The target was a BON domain-containing protein from Gemmataceae.

Target sequence: MLHTPTGPVHVLPAHAAEPESTALLLAADIRLRHRGLLRELCIEVRDGGAVLHGHAVSYYGKQMALHEARRIGIAVVANRIVVDH

Starting antibody Fv, with heavy (H:) and light (L:) chains each numbered sequentially: VH: EVQLVESGGDLVKPGGSLKLSCAASGFTFSNSVMSWVRQTPDKRLEWVATILSPNGETYYPDTVKGRFTISRDNAKNTLYLQMSSLKSEDTAMYYCTRGRLDLTLGDLTLEYWGQGTSVTVSS VL: NIMMTQSPSSLAVSAGEKVTMNCKSSQSLLDEFENINYLAWYQQKPGQSPKLLIYWASTRESGVPDRFTGSGSGTDFTLTISSVQTEDLAVYYCHQDYDFDSQTFGGGTKLEIK

All structures and effects on binding described here came from computation, not experiment.

## Mutant 1: L:F33→W

L:F33, in CDR-L1, lay against a broad patch of target loops: G36 to R39, H55 to V57, and D84. (Residues without a prefix belong to the target.) With L:F33→W, the antibody was less likely to bind than the starting design, by the model. The mutant could not be placed reliably, so its contacts were unknown. The larger indole may have been too bulky for a site that accommodated a phenyl ring.

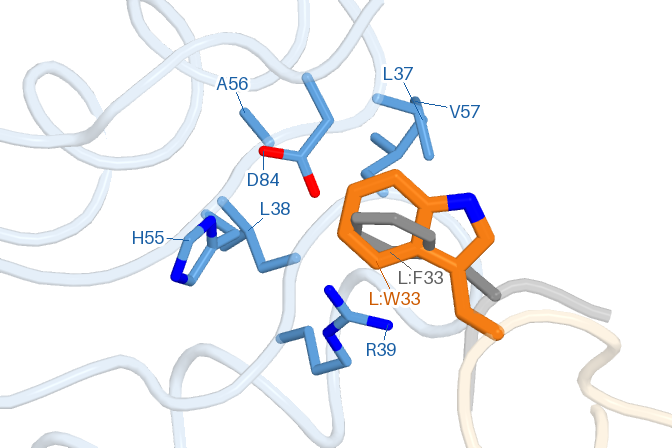
L:F33→W near L37 to R39, H55 to V57 and D84, with the old side chain gray, the new one orange and target residues blue. The close-ups each come from a single predicted structure, whose polar contacts are dashed; the text counts only contacts that most of the models share.

## Mutant 2: L:D97→F

L:D97→F replaced an aspartate in CDR-L3 that formed a salt bridge and a backbone hydrogen bond with R35. The model judged this mutant far less likely to bind and gave it no dependable pose. Phenylalanine cannot balance an arginine's charge, and its bulk may also have crowded the loop. The starting design remained the reference, the best design so far.

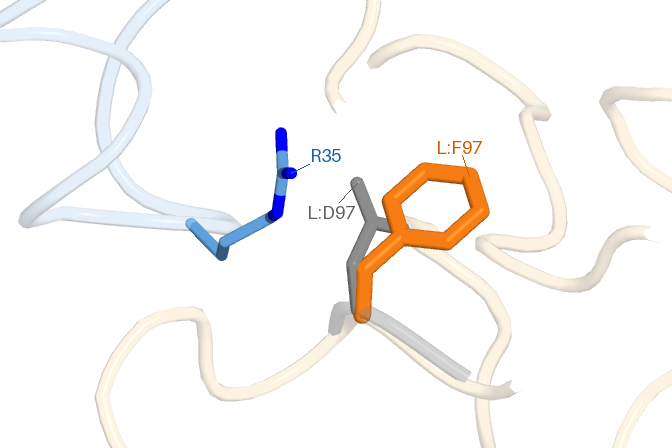
L:D97→F beside R35, with the mutant laid onto the earlier design's pose.

## Mutant 3: L:F100→V

Further along CDR-L3, L:F100 rested against the target's helical residues L32 and R33. L:F100→V made binding more likely, by the model, and became the reference.

Valine kept both contacts, while the heavy chain gained others: H:L52 met D29, H:Y59 met R33, and H:P54 made a backbone hydrogen bond with H15. A smaller hydrophobic side chain plausibly let CDR-H2 settle closer to the target.

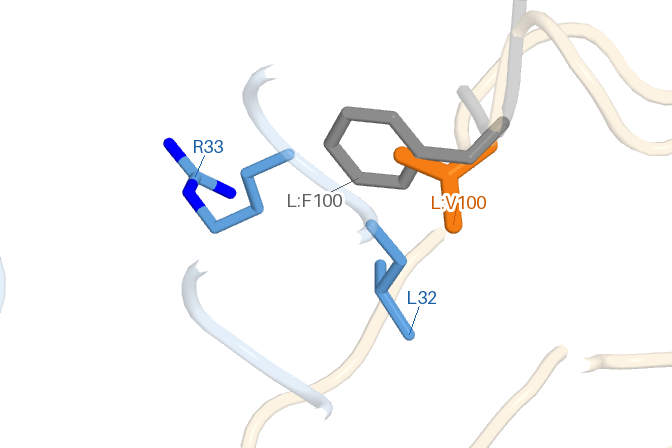
L:F100→V beside L32 and R33.

## Mutant 4: L:Y98→L

L:Y98→L exchanged a CDR-L3 ring that lay against R35 for a branched aliphatic group. By the model, the mutant was far less likely to bind than the reference.

Leucine only grazed R35, and the hydrogen bond from L:Y38 to R35 disappeared, although H:G106 gained a backbone bond there. Heavy-chain packing shifted too. An aromatic face can support arginine's flat, charged end, which leucine probably could not do.

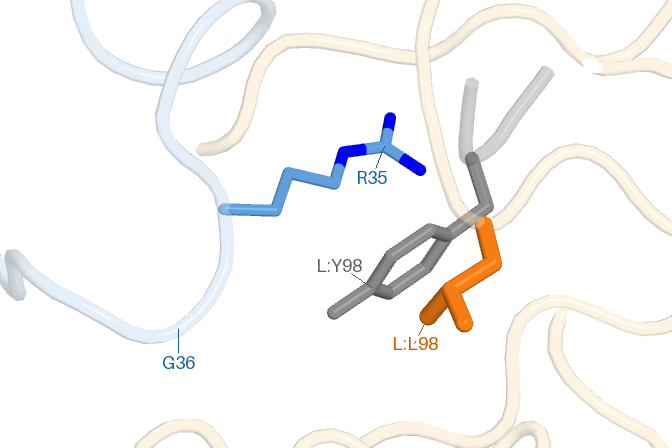
L:Y98→L near R35 and G36.

## Mutant 5: H:T104→S

H:T104, in CDR-H3, made a backbone hydrogen bond with R31, and H:T104→S removed its methyl group. The model found binding about as likely as before, so the reference stood. Serine retained the bond, though H:P54 lost touch with H15. The methyl apparently mattered little, as might be expected for a contact made through the backbone.

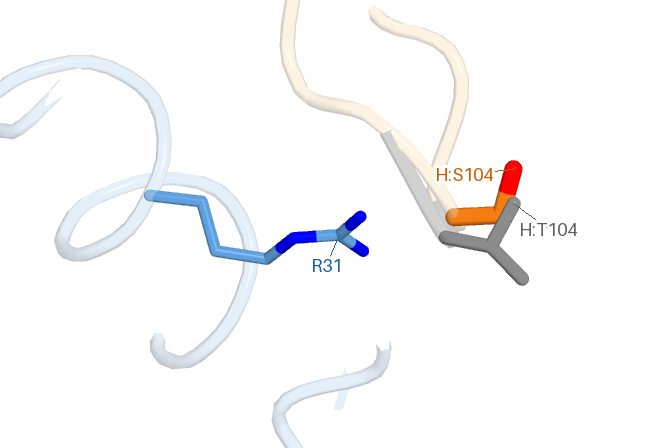
H:T104→S beside R31.

## Mutant 6: L:Y38→F

L:Y38, in CDR-L1, both touched R35 and hydrogen-bonded to it. L:Y38→F, which deleted the hydroxyl, left the modelled likelihood of binding essentially unchanged and was not kept.

The ring still lay against R35 without the hydrogen bond. H:G106 gained a backbone bond to that arginine, while CDR-H2 lost contacts with H15 and L26. The hydroxyl seemed dispensable, perhaps because the new bond compensated.

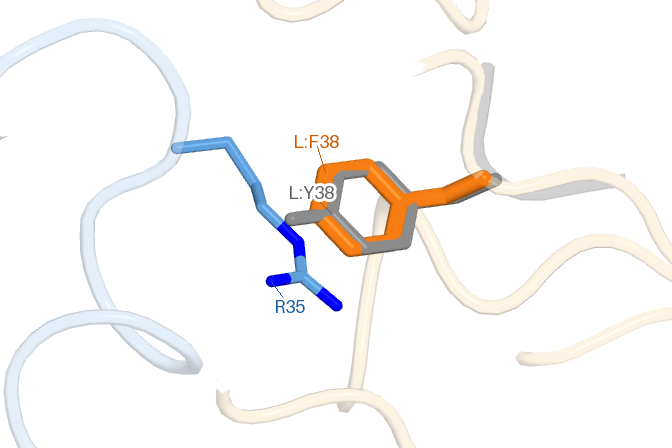
L:Y38→F beside R35.

## Mutant 7: L:F33→N

L:F33→N put a small polar amide in place of the ring spanning L37 to R39, H55 to V57, and D84. This mutant was far less likely to bind, according to the model.

Asparagine touched V57 and made a backbone hydrogen bond with R39, but left the rest of the patch uncovered. Elsewhere, H:E57 lost its salt bridge to R71, and H:G106 gained a backbone bond to R35. The new polar contacts probably could not replace a well-fitted hydrophobic surface.

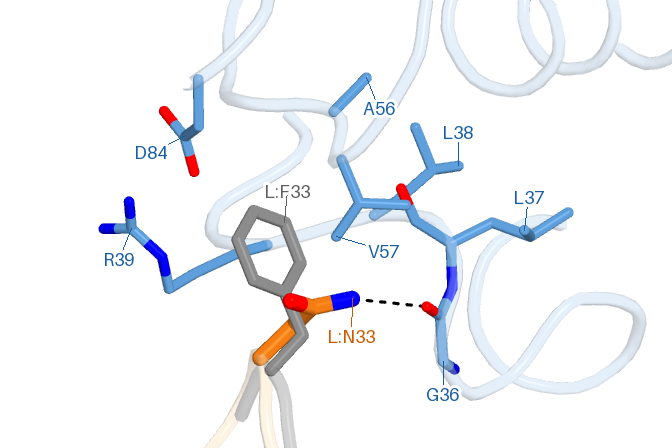
L:F33→N near G36 to R39, A56, V57 and D84.

## Mutant 8: H:G106→S

H:G106 in CDR-H3 only brushed A28, L32 and R35 in the reference. After H:G106→S, the model rated the antibody about equally likely to bind, and glycine stayed.

Serine made a backbone hydrogen bond with R35, while H:N55 lost contact with L26 and H:Y59 with R33. There seemed to be room for a small side chain but no net benefit, and glycine had formed such a bond in other mutants.

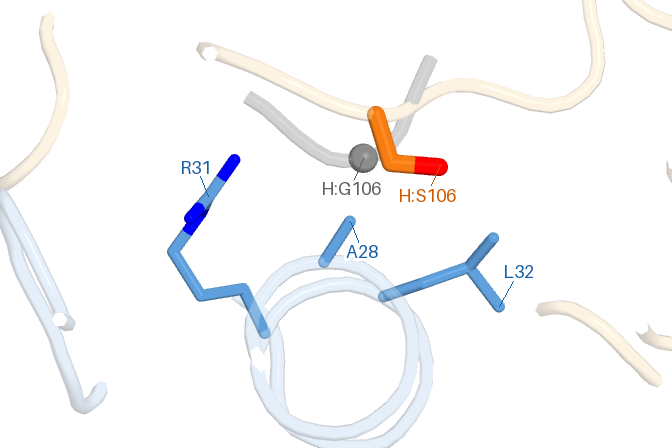
H:G106→S near A28, R31 and L32.

## Mutant 9: L:Y98→H

L:Y98→H placed a smaller, more polar ring where tyrosine lay against R35. Binding became less likely, by the model, though the drop was milder than with leucine.

Histidine made a backbone hydrogen bond with R35 but did not reproduce the packing. H:L52 shifted from D29 to R33, and CDR-H2 lost contacts with H15 and L26. Together, the two substitutions suggested that R35 was best supported by tyrosine's broad ring.

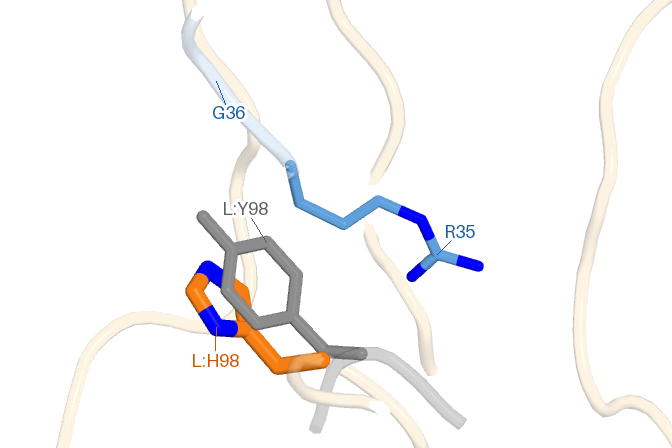
L:Y98→H near R35 and G36.

## Mutant 10: H:P54→V

H:P54, in CDR-H2, touched H15, T22, L25 and L26, and made a backbone hydrogen bond with H15. The H:P54→V mutant was more likely to bind, by the model, and took over as the reference, carrying L:F100→V with it.

Valine stayed against H15, L25 and L26 but gave up T22 and the hydrogen bond, and H:N55 lost L26. These losses did not explain the gain. Possibly valine fitted the leucines better, or removing proline let the loop relax.

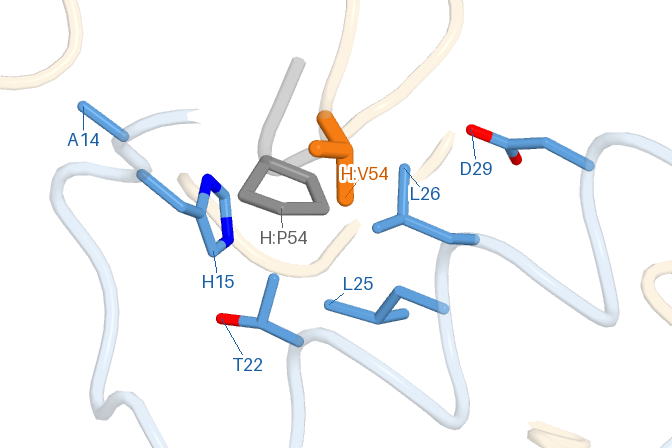
H:P54→V near H15, T22, L25, L26 and D29.

## Mutant 11: H:N31→G

H:N31→G removed a CDR-H1 side chain that hydrogen-bonded to H15 and leaned on L25. The model considered the result less likely to bind. Glycine made only faint contact with L25 and no bond to H15. Losing both interactions probably accounted for the decline, and added loop flexibility may have contributed.

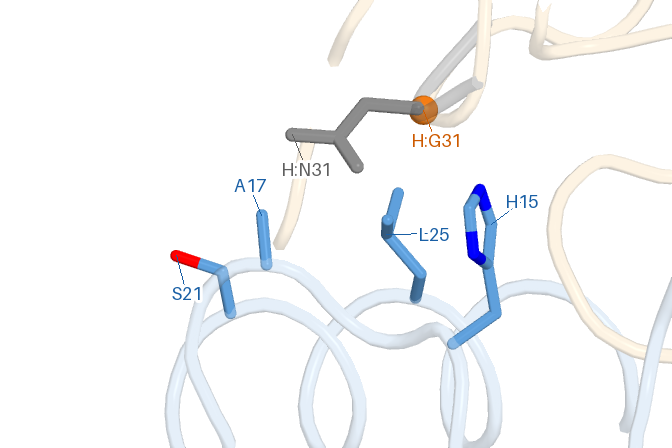
H:N31→G near H15, A17, S21 and L25.

## Mutant 12: L:Y38→W

L:Y38→W enlarged the ring that touched and hydrogen-bonded to R35. By the model, binding was about as likely as for the reference, which was retained. Tryptophan lay against R35 without the hydrogen bond, much as phenylalanine had. This position therefore seemed to accept aromatic rings of different sizes, in contrast to L:F33.

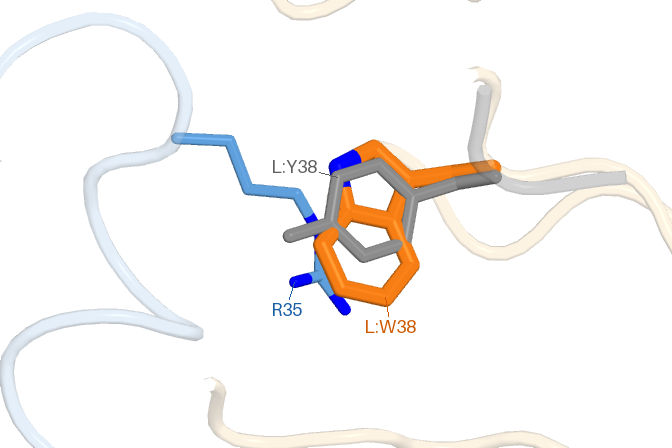
L:Y38→W beside R35.

## Mutant 13: H:S53→D

H:S53 sat in CDR-H2 within glancing reach of H15, L25 and D29. H:S53→D gave an antibody that the model found less likely to bind.

The aspartate merely skimmed H15. H:N31 lost L25, H:V54 lost H15, and H:Y59 switched its hydrogen bond from R33 to D29, while H:E57 ended up close to the like-charged D29. Extra negative charge near this acidic target residue may have pushed the loop into a poorer arrangement.

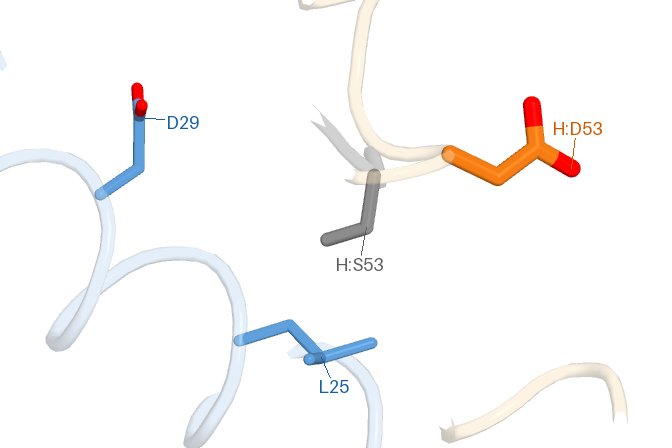
H:S53→D near L25 and D29.

## Mutant 14: H:Y59→D

H:Y59→D replaced a tyrosine at the end of CDR-H2 that lay along R33 and hydrogen-bonded to it. The modelled likelihood of binding fell.

Aspartate did form a salt bridge with R33, and H:L52 and H:S53 gained contacts with R33 and D29, respectively. However, R35 lost its hydrogen bond with L:Y38 and its packing with L:Y98. The charge pair apparently did not repay the missing ring and the disturbance around R35.

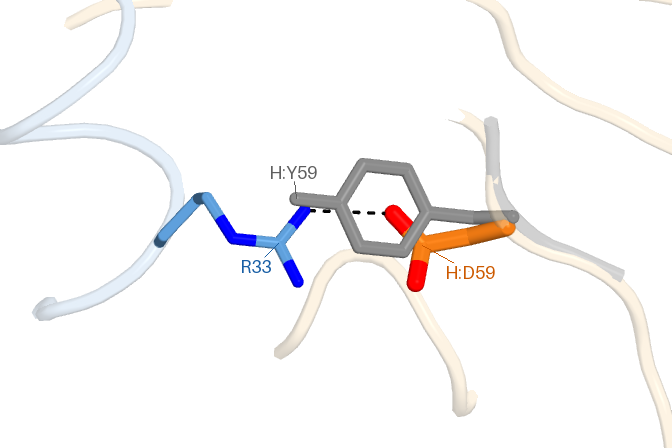
H:Y59→D beside R33.

## Mutant 15: H:E57→D

H:E57, in CDR-H2, formed salt bridges with R33 and R71, and H:E57→D shortened it by one methylene. By the model, this mutant was more likely to bind. It became the reference, with both earlier valines retained.

Aspartate bridged only to R71, and L:D97 lost its backbone hydrogen bond with R35, so the contacts offered no clear explanation. One possibility was that a shorter, less flexible acid paired with R71 at a lower entropic cost.

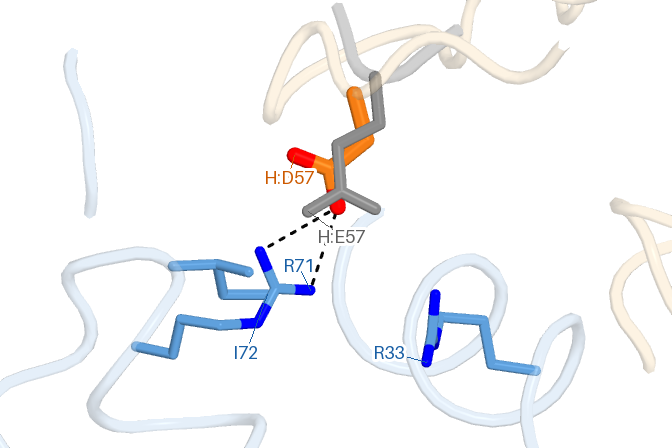
H:E57→D near R33, R71 and I72.

## Mutant 16: L:F33→R

L:F33→R introduced a long, positive side chain where phenylalanine covered L37 to R39, H55 to V57, and D84. The model ranked it far less likely to bind.

Arginine formed a salt bridge with D84 and touched V57 and R39, but brought its charge close to that of R39 and left L37, L38, H55 and A56. The heavy chain traded contacts with H15 for hydrogen bonds with D29. Repulsion and lost packing probably outweighed the salt bridge. With tryptophan and asparagine, this pointed to a site selective for both shape and nonpolar character.

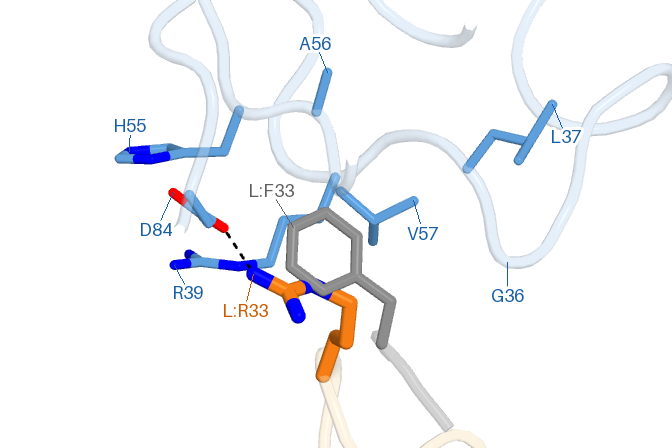
L:F33→R near G36, L37, R39, H55 to V57 and D84.

## Mutant 17: H:L103→I

H:L103, in CDR-H3, nestled against L24 and L25. Moving its branch point with H:L103→I left the antibody about as likely to bind, by the model, and leucine was kept. Isoleucine held L24 but not L25, suggesting that this hydrophobic contact tolerated some change in shape.

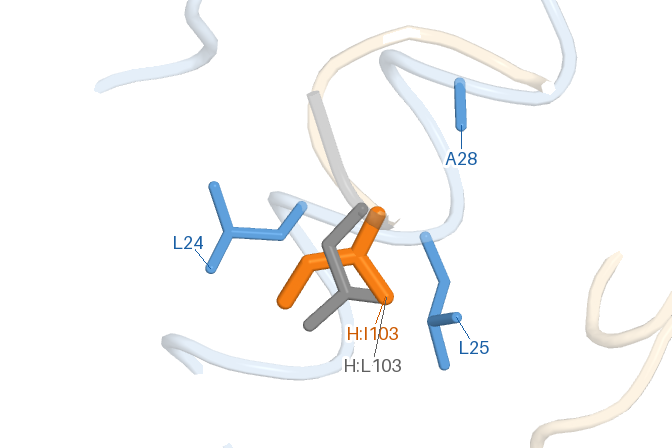
H:L103→I near L24, L25 and A28.

## Mutant 18: H:D107→S

H:D107→S removed a CDR-H3 charge that made only marginal contact with L32 and R35. The model saw no real change in the likelihood of binding, and the reference stood.

Serine just brushed L32. Elsewhere, L:V100 regained contact with R33, and H:S30 lost a backbone hydrogen bond with H15. The aspartate had formed no salt bridge with R35, which probably explained why its charge was expendable.

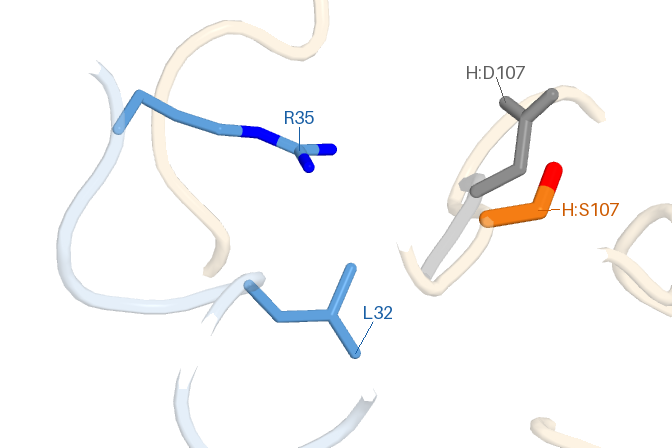
H:D107→S near L32 and R35.

## The final design and the target's preferences

The best design was mutant 15, carrying L:F100→V/H:P54→V/H:E57→D. By the model, it was far more likely to bind than the starting antibody, although its predicted interface was only moderately confident.

Final sequence: VH: EVQLVESGGDLVKPGGSLKLSCAASGFTFSNSVMSWVRQTPDKRLEWVATILSVNGDTYYPDTVKGRFTISRDNAKNTLYLQMSSLKSEDTAMYYCTRGRLDLTLGDLTLEYWGQGTSVTVSS VL: NIMMTQSPSSLAVSAGEKVTMNCKSSQSLLDEFENINYLAWYQQKPGQSPKLLIYWASTRESGVPDRFTGSGSGTDFTLTISSVQTEDLAVYYCHQDYDVDSQTFGGGTKLEIK

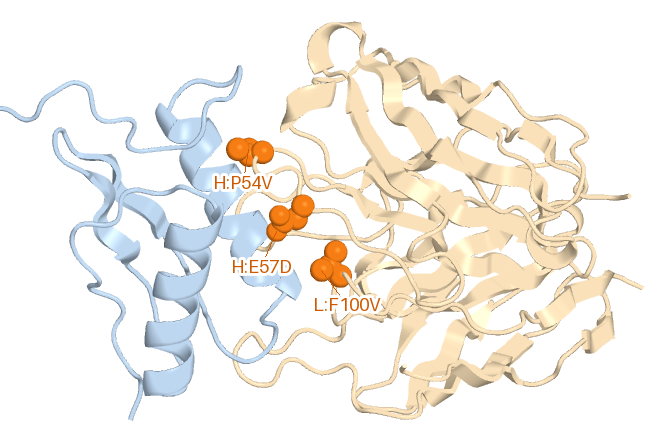
The whole final complex, with the target pale blue, the binder pale orange and side chains that differ from the start shown as orange spheres.

The predictions favored keeping two light-chain features above all. One was phenylalanine at L:33, covering the loop patch around L37, R39 and V57, where larger, polar and positive replacements all did worse. The other was the setting around R35: tyrosine at L:98, an aromatic ring at L:38, and aspartate rather than phenylalanine at L:97, although that aspartate's early salt bridge was not evident in the final pose.

Along the target's helix, the predictions favored compact hydrophobic groups, with valine at L:100 against L32 and at H:54 against L25 and L26. They also favored asparagine at H:31 for H15, tyrosine at H:59 for R33, and a short acid at H:57 for R71. CDR-H3 positions 103, 104, 106 and 107 tolerated the modest changes tried.

The changes to avoid, by the model, were adding negative charge near D29, adding positive charge near R39, and giving up a well-seated ring for a new salt bridge or hydrogen bond.